Engineer: The target is the Arabidopsis abscisic acid receptor PYR1: MPSELTPEERSELKNSIAEFHTYQLDPGSCSSLHAQRIHAPPELVWSIVRRFDKPQTYKHFIKSCSVEQNFEMRVGCTRDVIVISGLPANTSTERLDILDDERRVTGFSIIGGEHRLTNYKSVTTVHRFEKENRIWTVVLESYVVDMPEGNSEDDTRMFADTVVKLNLQKLATVAEAMARNSGDGSGSQVT

The starting nanobody, numbered sequentially, is: EVQLVESGGGLVQPGGSLTLSCAASGFISSDYVMAWYRQAPGKKRELVAAIFSADIIAYMDSVKGRFTISRDNAKNSVYLQMNSLRAEDTAVYYCARLYRAEFFTISWGQGTLVTVSS

Co-folded model of the target and the binder:
């Protein structure tokens, strides 16, 4: 359970964590769960996160993202990501595993590329909170990954956690900026 | 291989400031993500700030607005300016280089202690 959540947020998210962010770990794999509070409506946050073909809009370290001709965004589709140099991976081929607009759940697997991450799988969920005419969002992102031979669990976890935290923070910055710029007819302001 | 040596830690009053420095014995070109982590007694090591370039920087939420990470690749150095320090900032601070290798590892420094106490 991420420690930065309020008791109320933890209580509301408990079932979603059990359903989408709980892993049965094999020996030699590790998992982690991260939370990011975002002062923007969940519909706006979801509109960003759901774009499997546009990860660069909210993720650091992406030079480009390519998809096949006649791309349709559906489970099983892939993207080829080229990362900005200075990260361990130059390329990454990723497959969309989950896209559920009703529940605001998306997930992907890394299936190839020039990197050492093996069997990386990630799930992101977007959650609405509302109190006293204030609306905000909590995003949960979890992953499971095999530890490369020679790495400790701590090093693998810290590397993956660093990338996930950086990207969630960028998502928050982008979404909050968009929310501030779109005060066009909502009865409530996002703070 | 790279060796990272932190300096600048010490005892400081709440509300005070410190600058941490990290000197690298090897190359830390703009191709590497550099970071500061910290570990308070009884807690796991956690990210404080990370820098890839002047335009790609991230902070832990609790330090945003108070801490500034920077790098000087010509001097093979990374800095953490810490302002408005609080008791909860007390920890050993570690410089880190995140890099591509066969093993997908982090190079750690030895750490420098920051104590925020009246």
């Amino acid at each position: 359970m991420p420690s930065e959540l309020t008791p109320e947020e933890r209580s509301e998210l408990k079932n979603s964590i059990a359903e989408f962010h709980t892993y049965q770990l094999d020996p030699g794999s590790c998992s982690s769960l991260h939370a990011q509070r975002i002062h923007a409506p969940p519909e706006l946050v979801w509109s960003i996160v759901r774009r499997f073909d546009k990860p660069q809009t909210y993720k650091h370290f992406i030079k480009s993202c390519s998809v096949e001709q006649n791309f349709e965004m559906r489970v099983g589709c892939t993207r080829d990501v080229i990362v900005i140099s200075g990260l361990p991976a130059n390329t990454s081929t990723e497959r969309l595993d989950i896209l559920d607009d009703e529940r605001r759940v998306t997930g992907f697997s890394i299936i190839g590329g020039e990197h050492r991450l093996t069997n990386y799988k990630s799930v992101t969920t977007v959650h609405r909170f509302e109190k006293e005419n204030r609306i905000w969002t909590v995003v949960l992102e979890s992953y499971v990954v095999d530890m490369p031979e020679g790495n400790s669990e701590d090093d693998t976890r810290m590397f993956a956690d660093t990338v996930v935290k950086l990207n969630l923070q960028k998502l928050a910055t982008v979404a909050e900026a968009m929310a501030r710029n779109s005060g066009d007819g909502s009865g409530s302001q996002v703070t | 291989e790279v060796q990272l040596v932190e300096s600048g830690g010490g005892l400081v009053q709440p509300g005070g400031s410190l600058t941490l420095s990290c000197a690298a014995s090897g190359f830390i070109s703009s191709d590497y993500v550099m970071a500061w982590y910290r570990q308070a007694p009884g807690k796991k090591r956690e990210l404080v700030a990370a820098i890839f370039s002047a335009d790609i920087i991230a902070y832990m939420d609790s330090v945003k607005g108070r801490f500034t990470i920077s790098r000087d690749n010509a001097k093979n150095s990374v800095y953490l300016q810490m302002n408005s320090l609080r008791a909860e900032d007390t920890a050993v601070y570690y410089c880190a280089r995140l890099y591509r290798a066969e093993f997908f590892t982090i190079s750690w420094g030895q750490g420098t202690l920051v104590t925020v106490s009246s």

How does it sit?

Analyst: All structures and binding effects here are computed, not measured. The binder's V33 and F52 rest on target F61, while its framework meets target D155, M158 and T162. Its CDR3 loop covers target R116, L117 and F159.

Engineer: The first step is E to L at position 102 with F to M at 104. What happens?

Analyst: E102's backbone hydrogen-bonds to target R116, and F104 lies against target R116, L117 and F159. Predicted binding is about the same, so the start remains the running best. In a shifted pose, L102 reaches target V83 and H115, and M104 adds target T156 and A160. A lost hydrogen bond to target Q169 may offset that.

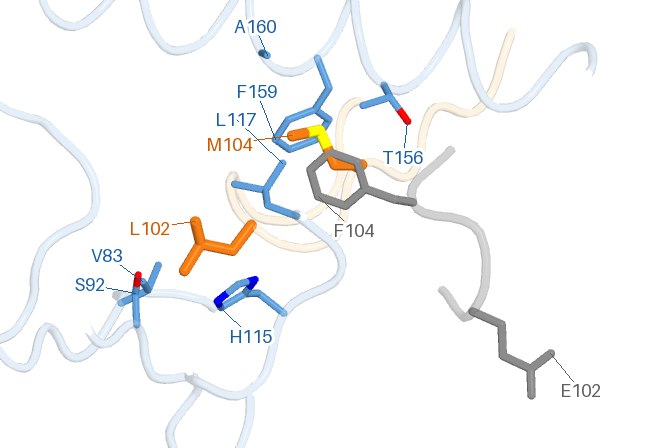
E to L at 102 and F to M at 104 near target V83, H115 and F159, with old side chains gray, new ones orange and target residues blue. Each close-up shows one of several predicted models, with close polar atoms joined by dashes; the text goes by what most predictions agree on, which may be fewer bonds.

Engineer: And F to Q at position 103?

Analyst: F103 has no stable contact. The model sees little change in binding, so F stays. Q103 hydrogen-bonds to target R116 and touches target P148, perhaps only repaying the cost of shedding water.

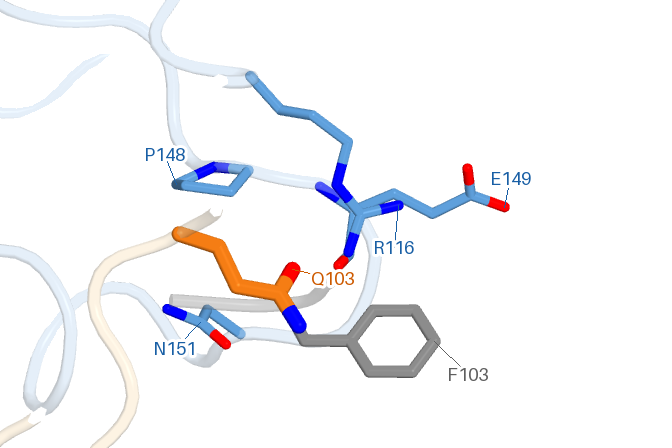
F to Q at 103 near target R116 and P148, with the old binder overlaid on the new pose.

Engineer: What about A to W at position 50?

Analyst: A50, in CDR2, touches target L166. The substitution is predicted to diminish binding and is dropped. Tryptophan reaches target F61, F159 and T162, but the pose moves and binder V33 and F52 lose target F61. Its bulk probably displaces them.

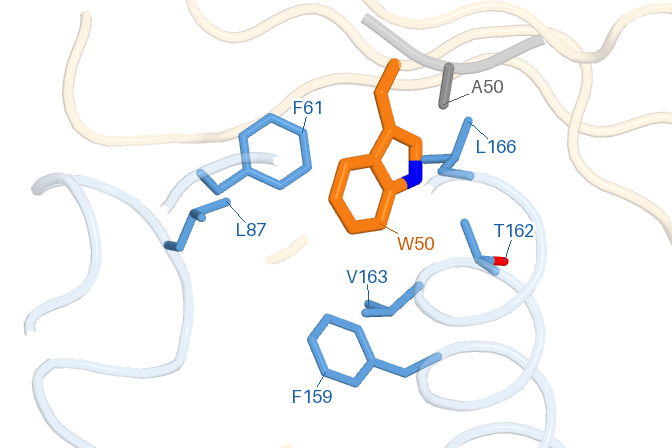
A to W at 50 among target F61, F159 and L166.

Engineer: L to A at position 98, with E to Q at 102?

Analyst: L98 sits against target F159 and T162, and E102 bonds to target R116. By the model, this design is far less likely to bind, and it is discarded. No reliable pose emerges. Losing leucine may leave a hydrophobic gap, though neither substitution is isolated.

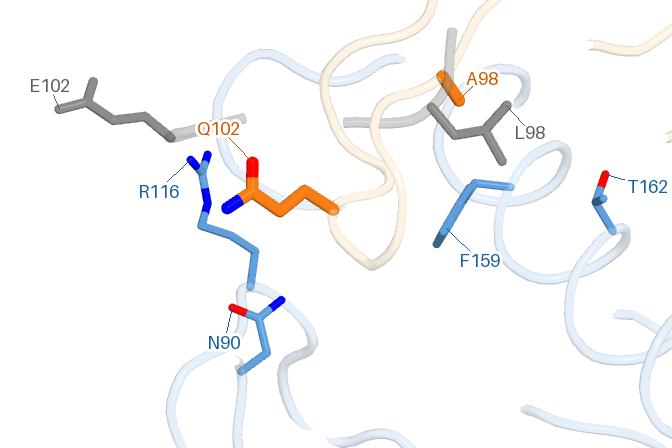
L to A at 98 and E to Q at 102, with target R116, F159 and T162.

Engineer: I to Q at position 57?

Analyst: I57, in CDR2, makes no lasting contact. The change is predicted to boost binding and gives the new running best. Q57 makes none either, so its own contacts don't explain this. Elsewhere, binder Y32 gains target G86 and binder L47 gains target L166.

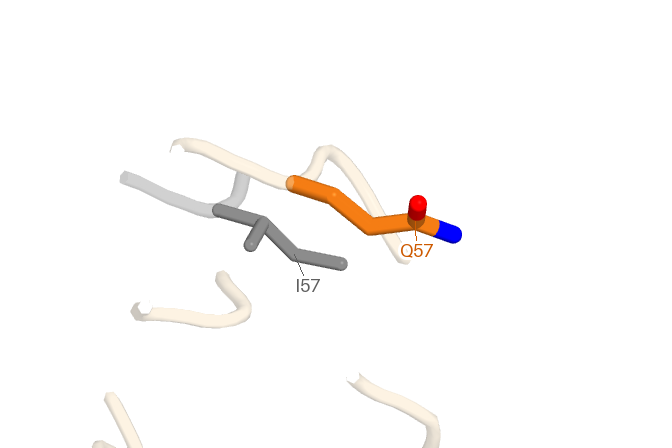
I to Q at 57, with no target residue near enough to draw.

Engineer: With Q57 carried forward, what does F to M at position 104 do?

Analyst: F104 now touches target L117, T156, F159 and A160. Binding is expected to hold level, so F stays. The pose shifts, but M104 keeps target L117 and F159, suggesting either hydrophobic side chain serves.

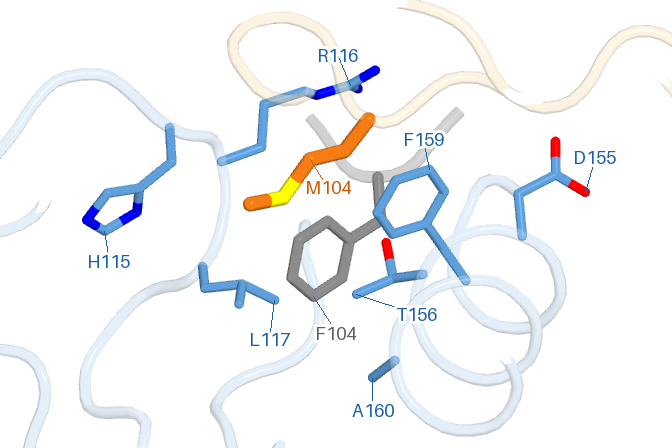
F to M at 104 beside target R116, L117 and F159.

Engineer: And F to Q at position 103 on this background?

Analyst: Here F103 leans on target R116 and P148. The design is about as likely to bind, by the model, and isn't kept. Q103 trades that packing for a backbone hydrogen bond to target N151, possibly an even exchange.

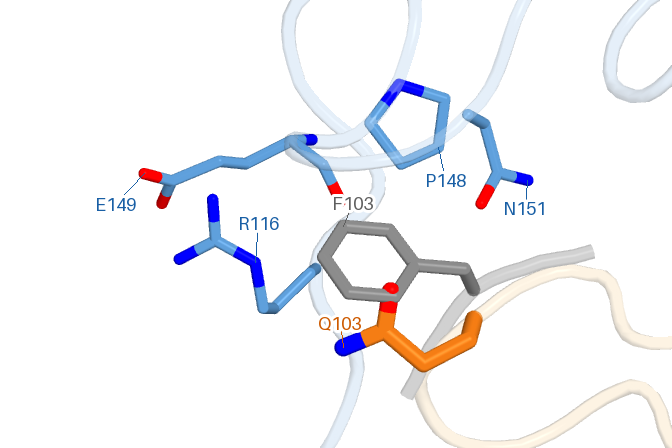
F to Q at 103 near target R116, P148 and N151.

Engineer: Y to K at position 99, with F to Y at 103?

Analyst: Y99 lies along target S85, G86 and L87, and F103 on target R116 and P148. The pair is predicted to diminish binding and is left behind. Y103 finds target V83, H115, L117 and F159, but K99 only grazes target F159, and binder D31 and Y32 lose target G86. Releasing that loop may be the cost.

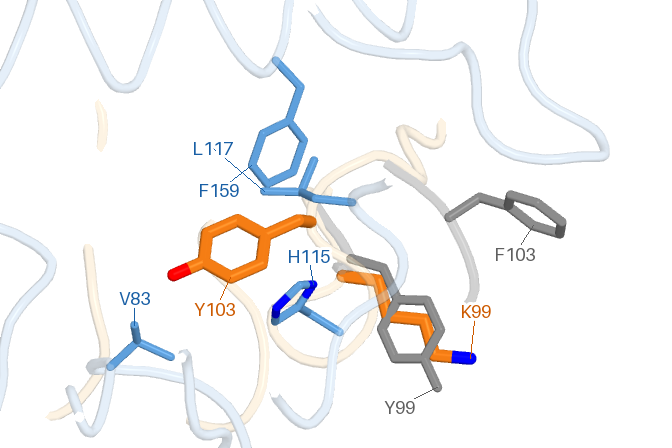
Y to K at 99 and F to Y at 103 near target V83, H115 and F159, with the old binder overlaid on the new pose.

Engineer: R to G at position 100, with F to Q at 103?

Analyst: R100 contacts target S85 and F159, while F103 contacts target R116 and P148. The model makes this design less likely to bind, so the running best stands. The pose shifts, and both new residues merely brush the target around P88. Since Q103 alone is neutral, glycine is the likelier cause, perhaps by loosening CDR3.

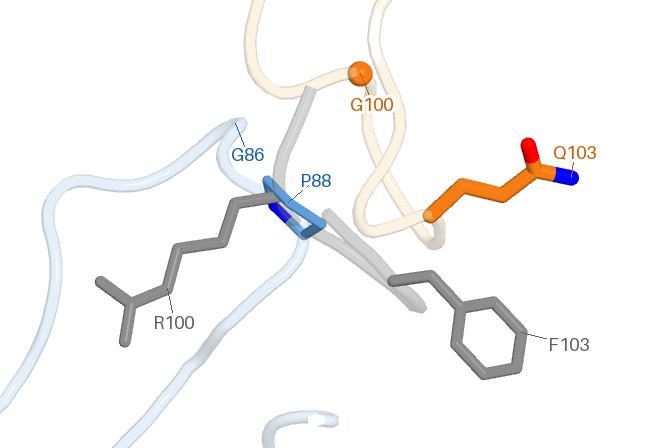
R to G at 100 and F to Q at 103 near target G86 and P88, with the old binder overlaid on the new pose.

Engineer: What if one step combines E to L at position 102, F to Q at 103 and F to M at 104?

Analyst: The old residues cover target R116, P148 and the patch around L117 and F159. Predicted binding hardly moves, and none is kept. In a shifted pose, L102 gains target V83, S92 and H115, Q103 makes only glancing contact and M104 keeps phenylalanine's partners. Binder L98 loses target T162, which may help cancel the gain.

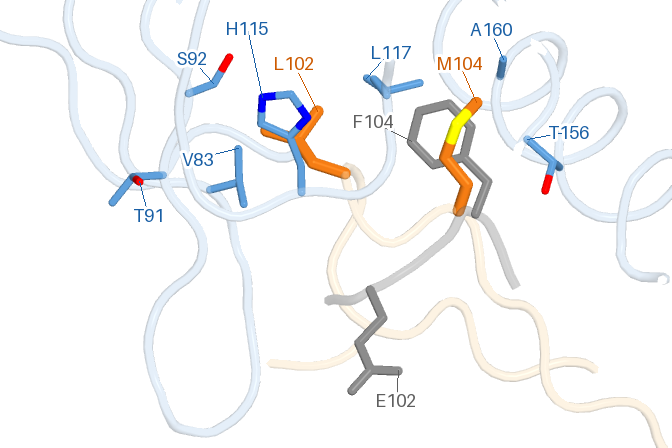
E to L at 102 and F to M at 104 among target V83, H115 and L117.

Engineer: A to V at position 101, with E to L at 102?

Analyst: A101's backbone hydrogen-bonds to target N90, and E102 rests on target R116. Together they are predicted to boost binding, and both join the running best. V101 nestles against target F61 and F159, its backbone bonding to target S85, while L102 covers target V83 and H115. Earlier designs with L102 are neutral, so valine's hydrophobic fit may be the difference, alone or with leucine.

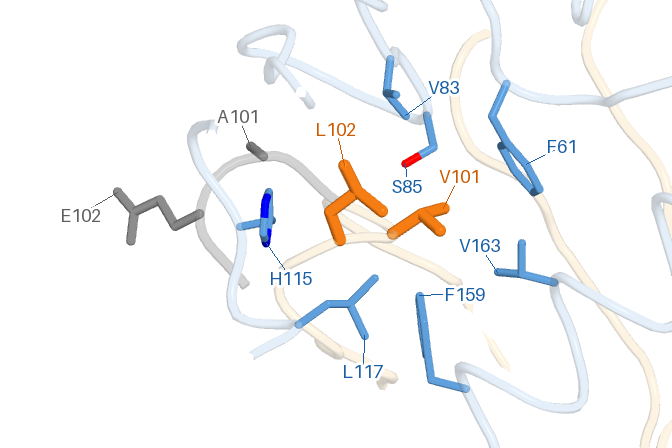
A to V at 101 and E to L at 102 near target F61, V83 and F159, with the old binder overlaid on the new pose.

Engineer: D to Y at position 31, with F to M at 104?

Analyst: D31, in CDR1, skims target S85 and G86, and F104 touches target R116, L117, T156 and F159. Computed binding is essentially unchanged, so neither is adopted. Y31 meets target L87 and forms a backbone hydrogen bond with target G86, while M104 swaps target R116 for P148. Binder Y32 loses target G86, perhaps evening things out.

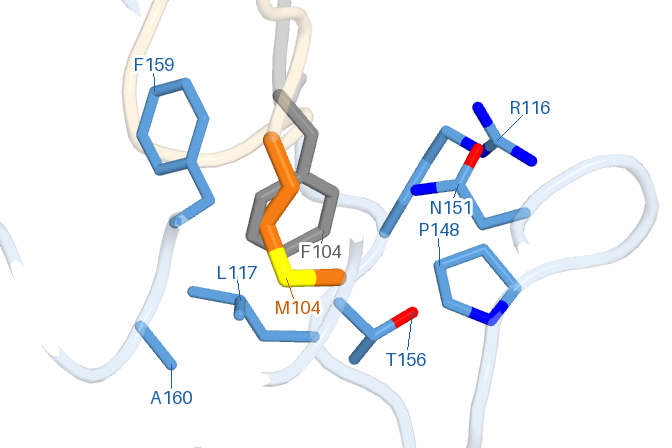
F to M at 104 near target L117, P148 and F159.

Engineer: L to F at position 98?

Analyst: L98 now only brushes target S85 and T162. With phenylalanine the design is less likely to bind, by the model, so leucine stays. F98 contacts target F61, F159 and T162. That added packing doesn't explain the decline, though the ring might crowd binder V101.

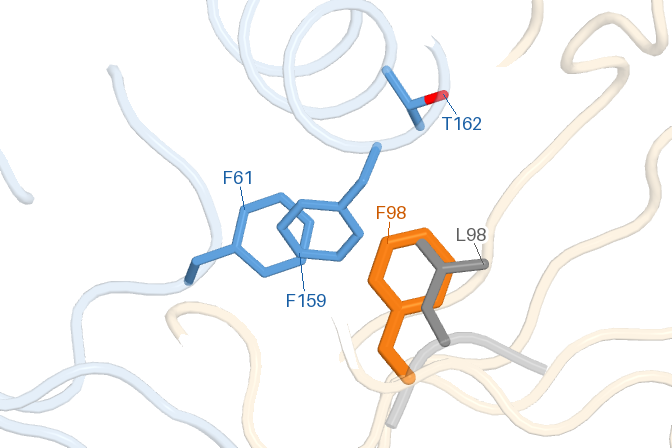
L to F at 98 beside target F61, F159 and T162.

Engineer: D to Y at position 31, V to I at 33 and F to M at 104?

Analyst: V33 touches target F61, D31 skims target S85 and G86, and F104 sits by target L117 and F159. This step is predicted to boost binding, and all three are kept. I33 bridges target F61 and L166, Y31 spreads over target I84, G86 and L87, and M104's backbone bonds to target N151. The other two together are neutral, so isoleucine's extra reach probably tips the balance, at least alongside them.

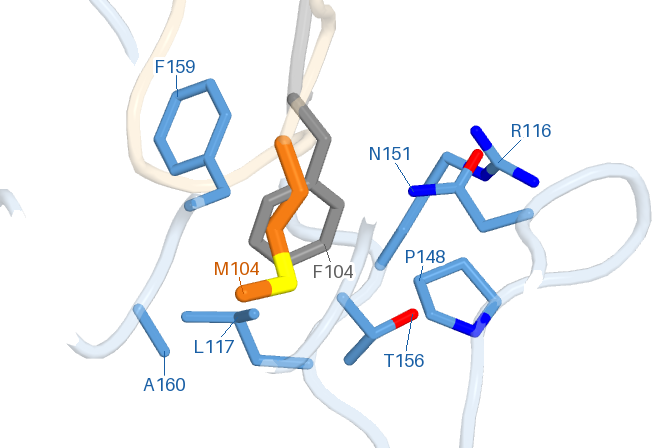
F to M at 104 among target L117, N151 and F159.

Engineer: Which design is best overall?

Analyst: That one, carrying Y31, I33, Q57, V101, L102 and M104. By the model it is far more likely to bind than the start, and its interface is confidently predicted: EVQLVESGGGLVQPGGSLTLSCAASGFISSYYIMAWYRQAPGKKRELVAAIFSADIQAYMDSVKGRFTISRDNAKNSVYLQMNSLRAEDTAVYYCARLYRVLFMTISWGQGTLVTVSS

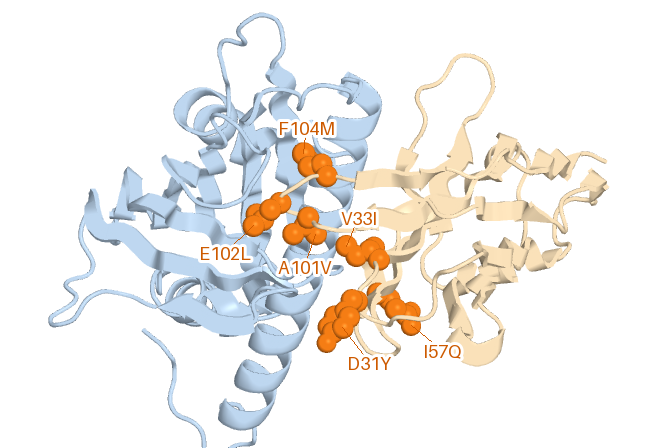
The final complex, with the target pale blue, the binder pale orange and side chains changed from the start as orange spheres.

Engineer: What does this target want from a binder?

Analyst: The predictions favor medium-sized aliphatic side chains at binder positions 33, 98 and 101, covering target F61, F159, T162 and L166. Binder L102 suits target V83 and H115, while position 104 accepts F or M against target L117 and F159. Backbone hydrogen bonds hold target S85, G86 and R116, and framework Y37 and W108 anchor the target helix at T162 and D155. Glutamine is favored at binder position 57, for no clear reason.

They disfavor tryptophan at binder position 50 and phenylalanine at 98, despite the added contacts. Judging from paired substitutions only, they also argue against alanine at 98, lysine at 99 and glycine at 100.